A minibinder on a SEL1-like repeat protein

The surface that the binder covered on its target, a SEL1-like repeat protein from Escherichia coli, was made almost entirely of helices, with charged side chains bordering a hydrophobic stretch near the C-terminus. The binder was a largely helical protein of 93 residues. All structures and effects described here were computed, and none was confirmed by experiment.

Target sequence: MLAEMYLYGTKDTIKDENHALHWYEKAARLGATEAQHQTAAMYAQGTGTKIDNKQAWMWLTIAGNNNPWIEKDALRCLMSEQDIQDAEQTAANCKRLLRI

Starting binder sequence: SDEDEDEELDADERAMARLVFENVLRLATNPEIRRLARIGLDALERGTDEGVVFERDGNPEILSPRQLFLAVLDEARDEGISLFDVMSDPVSQ

Co-folded model of the target and the binder:
């Protein structure tokens, strides 16, 4: 709810998009799969943040489902094999440490 | 104290938290987050699960080991330090 308000209810500034990302990330860390997909999309598209394909890949991996906004194959073309391996390892660590 | 067991870190989680705190000390410039990371490392090295005092907005509170770890992650994000940077090997070199 709060994250959606920042993203859709306030259209005036880039800092509002950054606030939306912040709240989506908090929900994502608590295990909300929809928020995980939204966070991945925001990192892949640079919404509220600089584009960060490793973060996008990590959240896609944590979510475990197809993302309606981002194709993993397309993202793979933008990432080195090391980036992908790092993202996969970090996703595993996050799932364990956050208990999600 | 019904949910207090969710406040503790197991041995694997402690190892990952240590990595996170070490990376925060290398990457963060905010003295508040660096102080929290040092407190977390000291607690992990001593093997204590006792809570620590954390001040946010001037309000002290006692944080469990897990709450301290989660607070450090939140503060690192506010400083723009990615989850990768705090959870990755400091460099495979």
């Amino acid at each position: 709810m709060l994250a959606e308000m920042y993203l859709y209810g306030t259209k005036d500034t880039i800092k509002d998009e950054n606030h939306a990302l912040h709240w989506y990330e908090k929900a994502a860390r608590l295990g909300a799969t929809e928020a995980q997909h939204q966070t991945a999309a925001m990192y892949a598209q640079g919404t509220g943040t600089k584009i960060d394909n490793k973060q996008a890949w990590m959240w896609l991996t944590i979510a475990g489902n197809n993302n309606p906004w981002i194709e993993k194959d397309a993202l793979r073309c933008l990432m080195s094999e090391q980036d992908i391996q790092d993202a996969e390892q970090t996703a595993a660590n996050c799932k364990r440490l956050l208990r999600i | 104290s019904d949910e207090d067991e969710d406040e503790e870190l197991d041995a694997d989680e402690r190892a990952m938290a240590r990595l996170v705190f070490e990376n925060v000390l290398r990457l963060a410039t905010n003295p508040e987050i660096r102080r929290l990371a040092r407190i977390g490392l000291d607690a992990l090295e001593r093997g204590t699960d006792e809570g620590v005092v954390f001040e946010r907005d001037g309000n002290p509170e006692i944080l469990s080991p897990r709450q301290l770890f989660l607070a450090v992650l939140d503060e690192a994000r506010d400083e723009g330090i990615s989850l990768f940077d705090v959870m990755s090997d400091p460099v495979s070199q």

In the starting model, the binder's acidic N-terminal region and second helix met the target's Arg96, Leu97 and Arg99. Its fourth helix ran from the target's Leu97 to His22, Glu25, Lys26 and Arg29, and its fifth lay against Cys94 and a patch around Met58. Every replacement was made in the binder, and each variant was compared with its parent, the best design up to that point.

The first variant combined E13Q and F84W, and its predicted binding improved on that of the starting design. The binder's Glu13 had formed salt bridges with the target's Arg96 and Arg99, whereas neutral Gln13 hydrogen-bonded to the Arg96 backbone and lay against Leu97 and Arg99. In the fifth helix, Trp84 covered the same target residues as the phenylalanine had: Lys54, Gln55, Met58, Asp86, Ala87 and Thr90. The larger ring may have filled this patch better, but the two effects could not be separated. This variant became the parent.

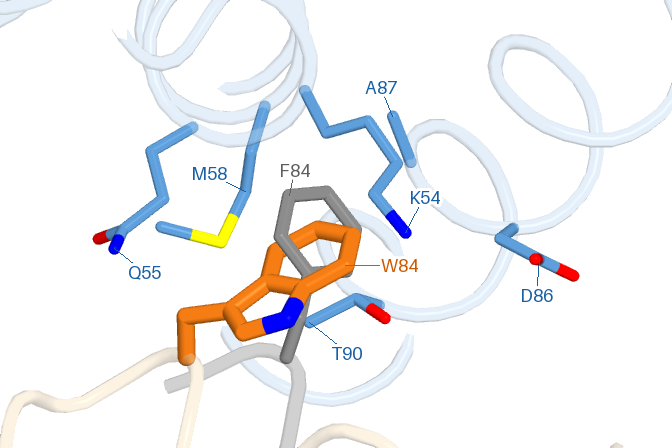
F84W beside the target's Lys54, Gln55, Met58, Asp86, Ala87 and Thr90, with the old side chain gray, the new one orange and target residues blue. These views use one predicted model apiece and draw its polar contacts as dashes; the text goes by what most predictions agree on, which may be fewer bonds.

With D12S and L73G, predicted affinity fell steeply, and the complex could no longer be modelled reliably. In the parent, Asp12 of the second helix had formed a salt bridge with the target's Arg96, and Leu73 of the fourth had grazed the target's Arg29 and Leu98. Serine lacks the charge for that bridge, while glycine removes a side chain and tends to destabilize a helix. Either could have caused the loss.

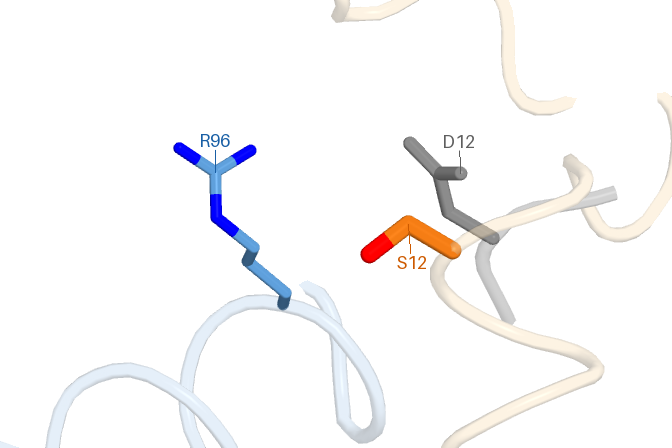
D12S and the target's Arg96.

A binder carrying E3D and W84F was expected to fall far short of the parent, and its placement on the target was uncertain. The binder's Glu3 had made no lasting contact, so suspicion fell on the smaller ring at position 84, opposite the target's Met58 patch. Phenylalanine had been accommodated there in the starting design, however, so ring size alone did not explain so large a loss.

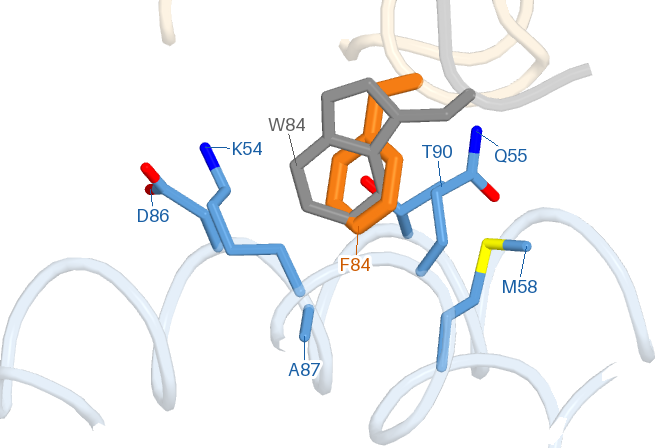
W84F with the target's Lys54, Gln55, Met58, Asp86, Ala87 and Thr90.

Set against the parent, the variant with L83V, W84E and M87D was modelled as a much weaker binder, with no dependable position on the target. All three replacements lay in the fifth helix, where Leu83 had touched the target's Arg29, Trp59 and Cys94, Trp84 had covered the Met58 patch, and Met87 had rested on Asn93, Cys94 and Leu97. Shortening one hydrophobic side chain and turning two into acids probably removed much of this packing, since carboxylates are costly to bury.

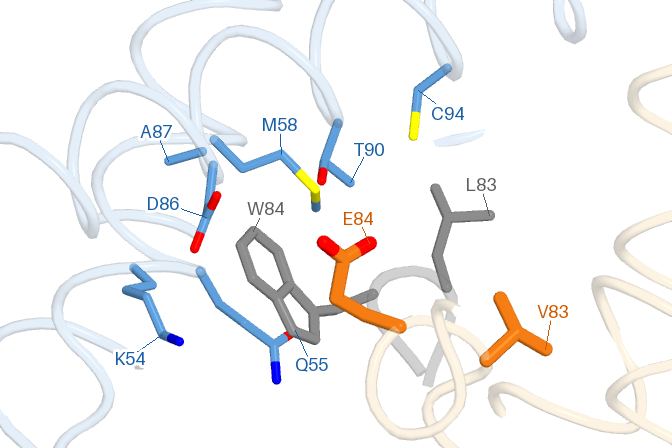
W84E and L83V laid onto the parent's pose, near the target's Lys54, Gln55, Met58, Asp86, Ala87, Thr90 and Cys94.

Under F69W, R77K and L83Y, the computed interface became far weaker, and the binding geometry was left in doubt. The binder's Phe69 and Leu83 had sat against the target's Leu97 and Cys94, respectively, where larger rings may not have fitted. Its Arg77 had formed a salt bridge with the target's Glu25 and hydrogen bonds with His22 and Tyr43. Lysine keeps the charge but lacks the broad guanidinium group suited to such a network. No single cause could be assigned.

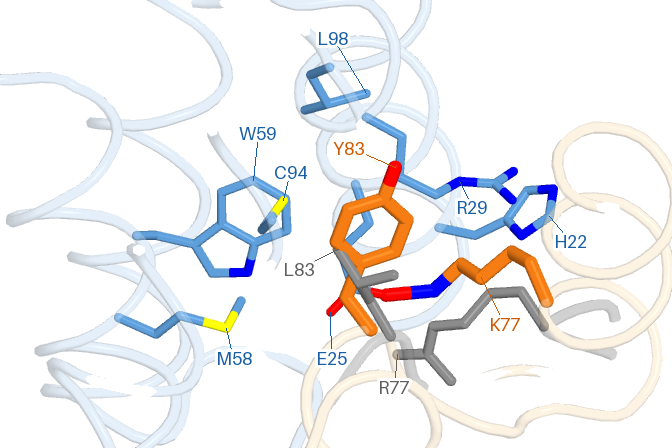
L83Y and R77K among the target's His22, Glu25, Arg29, Met58, Trp59, Cys94 and Leu98.

For E3V with F69I, the prediction was a large improvement in binding. Position 3, in the first helix, stayed clear of the target, and Ile69 lay against the target's Leu97 as the phenylalanine had. Along the binder's fourth helix, Leu70 now met the target's Leu30 and Leu73 settled against Arg29, while Leu83 in the fifth lost its contact with Arg29. The smaller side chain at 69 may have let the fourth helix seat better, although a contribution from Val3 could not be excluded. Both replacements passed into the new parent.

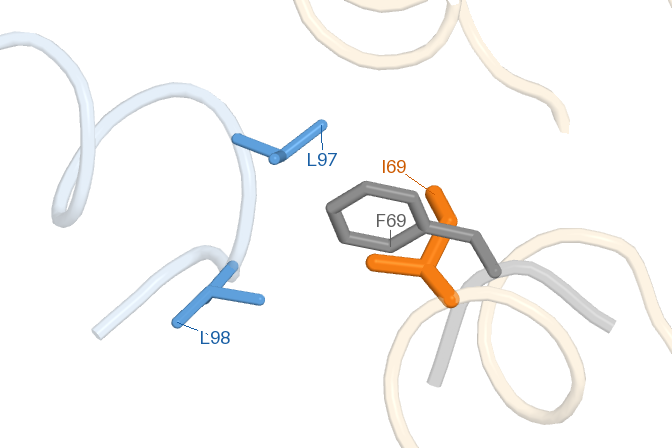
F69I beside the target's Leu97 and Leu98.

Predicted affinity for the variant with N59E and L73F dropped sharply. Position 59, on a strand of the binder, had no persistent target contact before or after. Phe73 kept the leucine's contact with the target's Arg29 and also reached Leu98. The added contact did not account for the loss, though a rigid ring may have fitted this space less well than leucine.

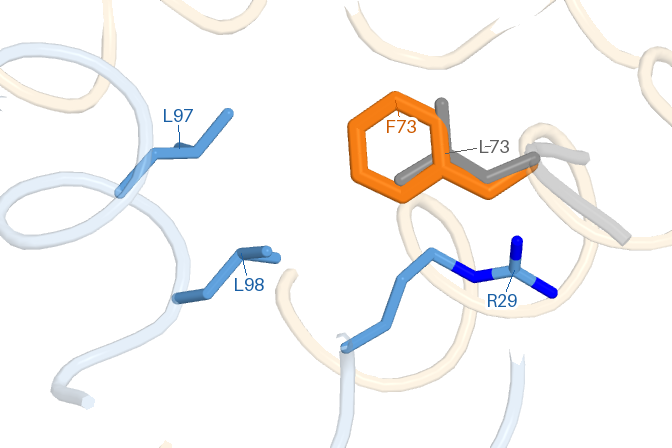
L73F with the target's Arg29, Leu97 and Leu98.

With D12N and R77P in place, the binder was predicted to underperform the parent. Asn12 still touched the target's Arg96 but could not form a salt bridge. Pro77 kept only a contact with the target's His22, giving up the arginine's hydrogen bonds and its bridge to Glu25. Proline also disrupts helical hydrogen bonding, and the nearby Asp74 of the binder no longer lay against the target's Lys26. The loss of charge pairing at either position was a plausible cause.

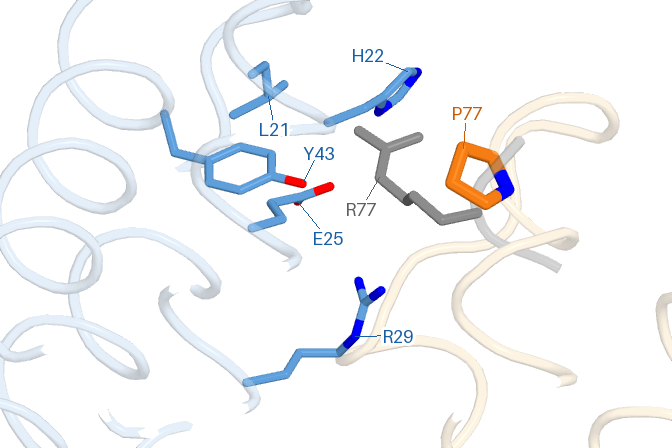
R77P with the target's Leu21, His22, Glu25, Arg29 and Tyr43.

The variant with D10E and M87Y was computed to be a far weaker binder than the parent. In a loop of the binder, Asp10 had paired with the target's Arg96, but the longer Glu10 only brushed Arg99. Tyr87 kept the methionine's contacts with the target's Asn93, Cys94 and Leu97 and added Thr90. Elsewhere, the binder's Leu70 left the target's Leu30, and its Arg77 lost the hydrogen bond to His22. The bulky ring may have shifted the binder, or the missing salt bridge may have mattered more.

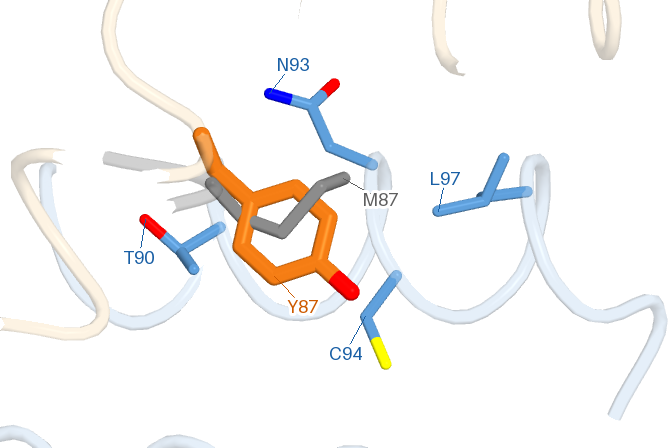
M87Y against the target's Thr90, Asn93, Cys94 and Leu97.

Under L70F, L73R and S82E, the predicted interface weakened greatly, and no trustworthy arrangement of the two proteins emerged. The binder's Leu70 had met the target's Leu30, and its Leu73 had lain along Arg29. A ring at 70 could have crowded the first contact, and an arginine at 73 would have brought like charges together at the second. Ser82, in a binder loop, had only skimmed the target's Tyr43 and Gln55, and the effect of an acid there remained unclear.

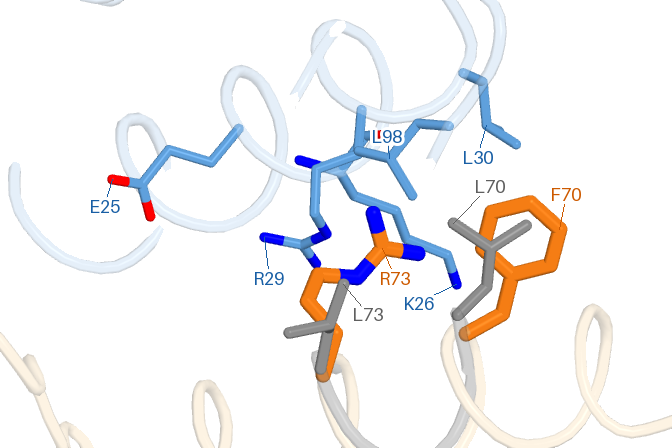
L70F and L73R laid onto the parent's pose, near the target's Glu25, Lys26, Arg29, Leu30 and Leu98.

V20P, R77H and D78N together left predicted binding about unchanged. His77 lost the arginine's salt bridge with the target's Glu25 and its hydrogen bond to Tyr43, but it hydrogen-bonded to both the side chain and backbone of His22 and lay against Glu25 and Arg29. Pro20, in the second helix, made firmer contact with the target's Leu97, which the binder's Ile69 left, and Asn78 stayed at the margin. Gains and losses may have balanced, suggesting that a charge at 77 was not indispensable. The parent was retained.

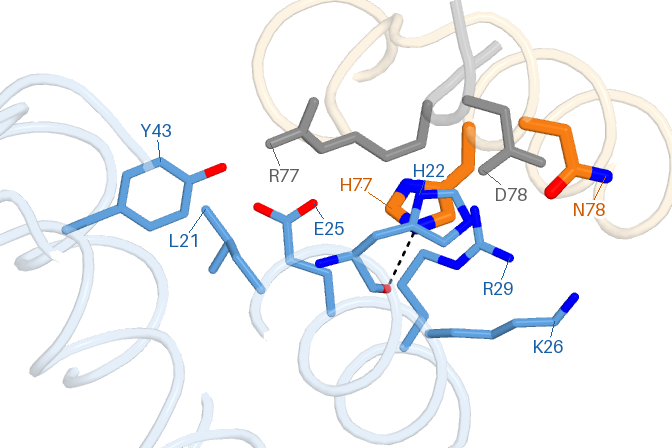
R77H and D78N with the target's Leu21, His22, Glu25, Lys26, Arg29 and Tyr43.

Predicted affinity went down for the variant with Q13T and R77K. The shorter Thr13 lost the glutamine's hydrogen bond to the backbone of the target's Arg96. Lys77 preserved the salt bridge with the target's Glu25 but none of the arginine's contacts with His22 or Tyr43, and the binder's Leu70 and Leu73 came away from the target's Leu30 and Arg29. Taken with the histidine variant, this hinted that hydrogen bonding and packing at 77 counted for more than charge alone, though Thr13 could also have been responsible.

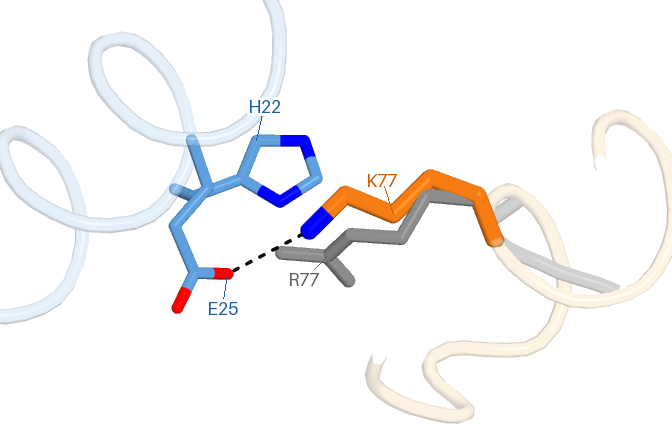
R77K near the target's His22 and Glu25, with the parent laid onto the variant's pose.

A binder with D78N and M87N was expected to trail the parent by a wide margin, and it could not be placed with confidence. Asp78 had made only glancing contact with the target's His22, and asparagine there had already appeared in a variant that matched the parent. The likelier cause was therefore at position 87, where a short polar amide replaced a flexible, hydrophobic side chain that had covered the target's Asn93, Cys94 and Leu97.

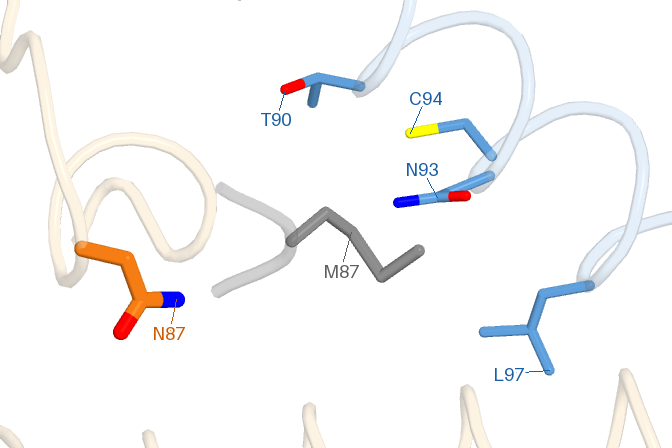
M87N laid onto the parent's pose, near the target's Thr90, Asn93, Cys94 and Leu97.

The variant with M16L, I33L and D89E was modelled as a stronger binder than the parent. Leu16, in the second helix, touched the same target residues as the methionine had, Asn93, Arg96 and Leu97. Neither Leu33 in the third helix nor Glu89 in a loop held any contact with the target, but the binder's Glu5 gained a backbone hydrogen bond to the target's Arg99. Leucine may have offered similar packing with less flexibility to lose, though the contacts did not single out a cause. All three replacements were carried into the new parent.

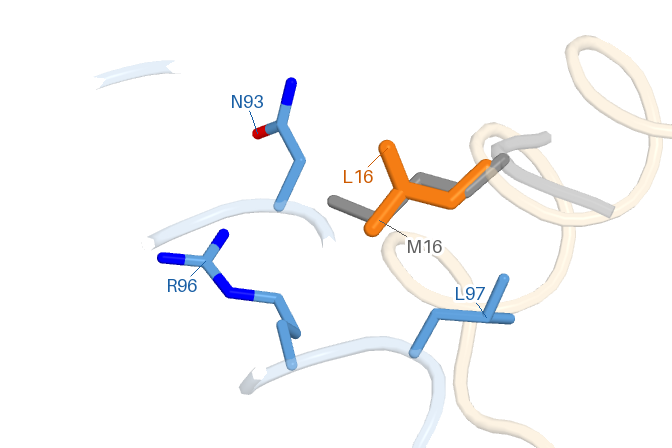
M16L against the target's Asn93, Arg96 and Leu97.

Under D2I and L73F, the modelled interface became weaker. Position 2, at the binder's N-terminus, stayed off the target, while Phe73 again touched the target's Arg29 and Leu98. The binder's Met87 gained a backbone hydrogen bond to the target's Asn93, and its Glu5 lost the one to Arg99. A second decline with a different companion replacement pointed toward the phenylalanine.

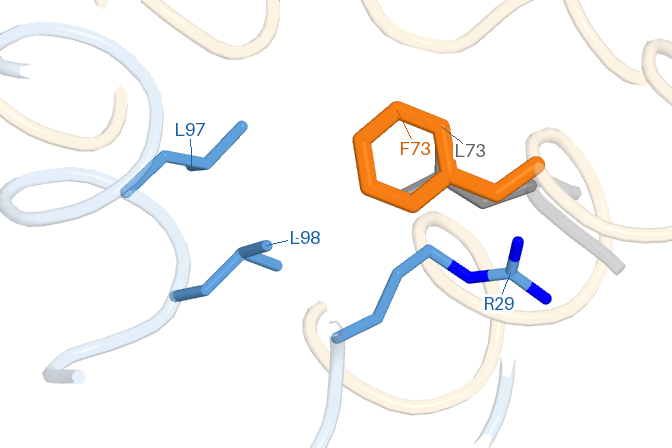
L73F beside the target's Arg29, Leu97 and Leu98.

When E7A accompanied L73F, predicted binding was greatly weakened. Ala7, in the first helix, just reached the target's Arg99, where the glutamate had made no regular contact. Phe73 lay against the target's Arg29 and Leu98, and the hydrogen bond from the binder's Glu5 was again absent. Removing an acid near the target's basic C-terminus may have compounded a poor fit at 73.

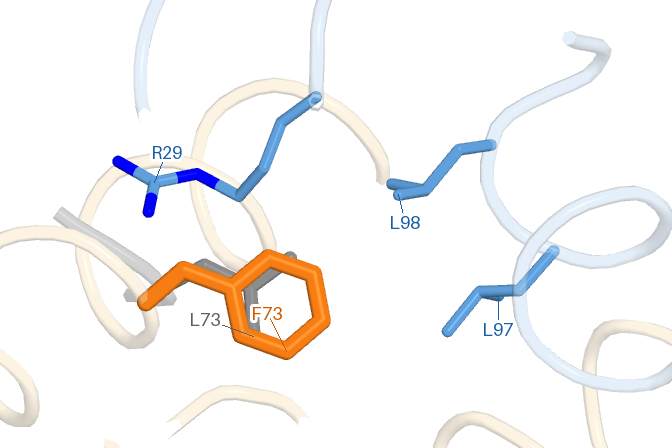
L73F near the target's Arg29, Leu97 and Leu98.

Predicted affinity for the variant with F21Y and L73F fell a long way. Neither ring at position 21, in the second helix, engaged the target, so any effect of the added hydroxyl was presumably indirect. Phe73 made its usual contacts with the target's Arg29 and Leu98, and the binder's Gln13 no longer lay against the target's Arg96. These small changes did not explain the size of the drop.

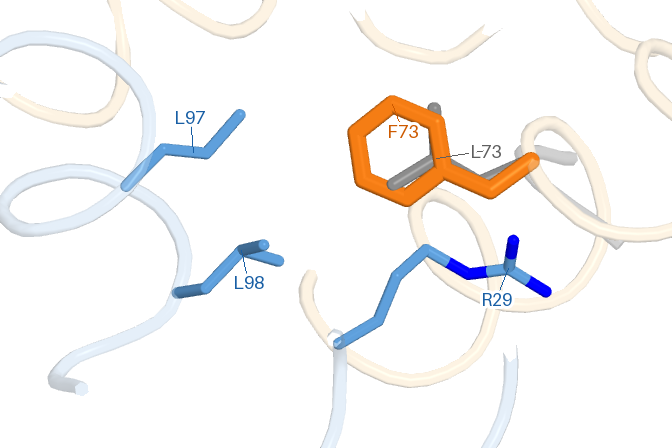
L73F and the target's Arg29, Leu97 and Leu98.

With A17S, L70W and D78I, the binder was predicted to perform far below the parent. Trp70 gave up the leucine's contact with the target's Leu30 and met Arg29 and Leu98 instead. Ser17 grazed the target's Ile100 where the alanine had grazed Leu97, and Ile78 lost the aspartate's light contact with His22. The binder's Gln13, Arg66 and Ile69 also met Ile100, while hydrogen bonds from its Glu5 and Glu8 to the target's Arg99, and from its Gln13 to Arg96, disappeared. The large indole may have forced this rearrangement around the target's tail.

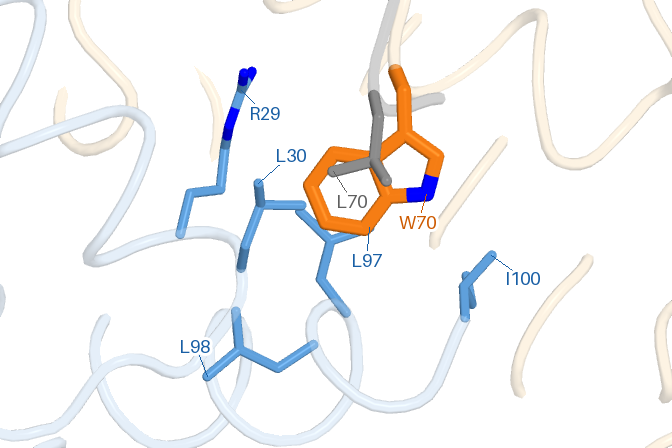
L70W among the target's Arg29, Leu30, Leu97, Leu98 and Ile100.

Compared with the parent, the variant with F21Y, L73F and E75L was computed to be a much weaker binder. Tyr21 and Leu75 made no sustained contact with the target, and Phe73 once more spanned the target's Arg29 and Leu98. L73F was never tried alone, but every variant containing it fared worse than its parent, which suggested that the ring was unfavorable despite its extra contact.

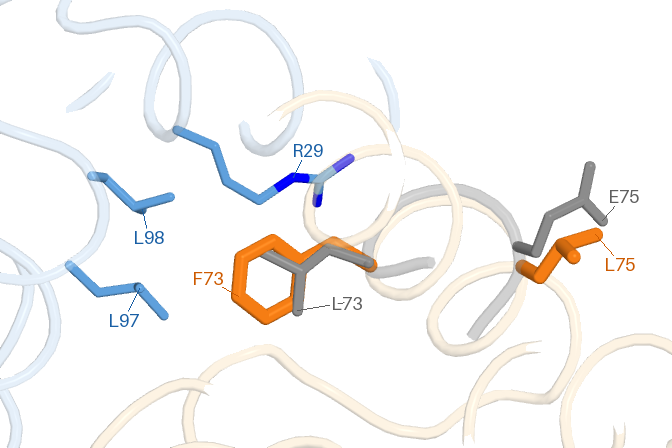
L73F and E75L, with the target's Arg29, Leu97 and Leu98.

The best design overall carried E3V, E13Q, M16L, I33L, F69I, F84W and D89E. It was predicted to bind far better than the starting design, and its interface was modelled with confidence.

Final binder sequence: SDVDEDEELDADQRALARLVFENVLRLATNPELRRLARIGLDALERGTDEGVVFERDGNPEILSPRQLILAVLDEARDEGISLWDVMSEPVSQ

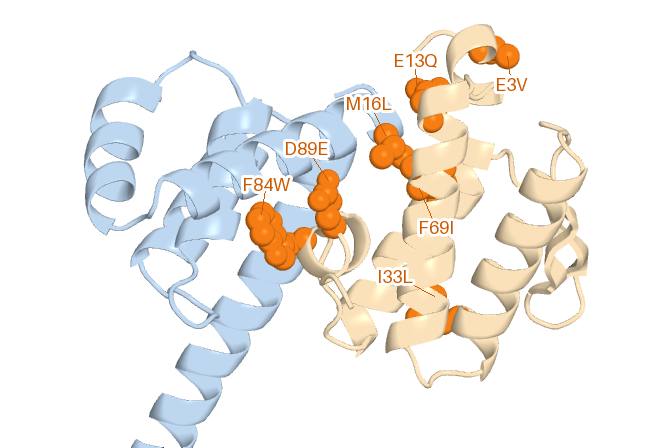
The final complex, with the target pale blue, the binder pale orange and the side chains that differ from the start as orange spheres.

The predictions favored a binder that surrounded the target's Cys94 and Leu97 with medium-sized hydrophobic side chains: Leu16, Ile69, Leu83 and Met87. They favored leucines at binder positions 70 and 73, against the target's Leu30 and Arg29, and a large aromatic ring, Trp84, on the Met58 patch. Around this core, the binder's Asp12 paired with the target's Arg96 and its Asp74 with Lys26 and Arg29, while Gln13 and the N-terminal region supplied hydrogen bonds to the target's Arg96 and Arg99. Position 77 appeared to need a side chain able both to hydrogen-bond and to lie across the target's His22 and Glu25, as arginine and histidine did.

Since replacements always came in groups, the cautions were inferences too. The predictions disfavored aromatic rings at binder positions 70, 73, 83 and 87, tryptophan at 69, short polar or acidic residues in place of Trp84 or Met87, loss of the charge at 12, and lysine or proline at 77. Outside the Met58 patch, side chains of moderate size generally fared better than bulkier ones, even when the bulkier ones touched more of the target.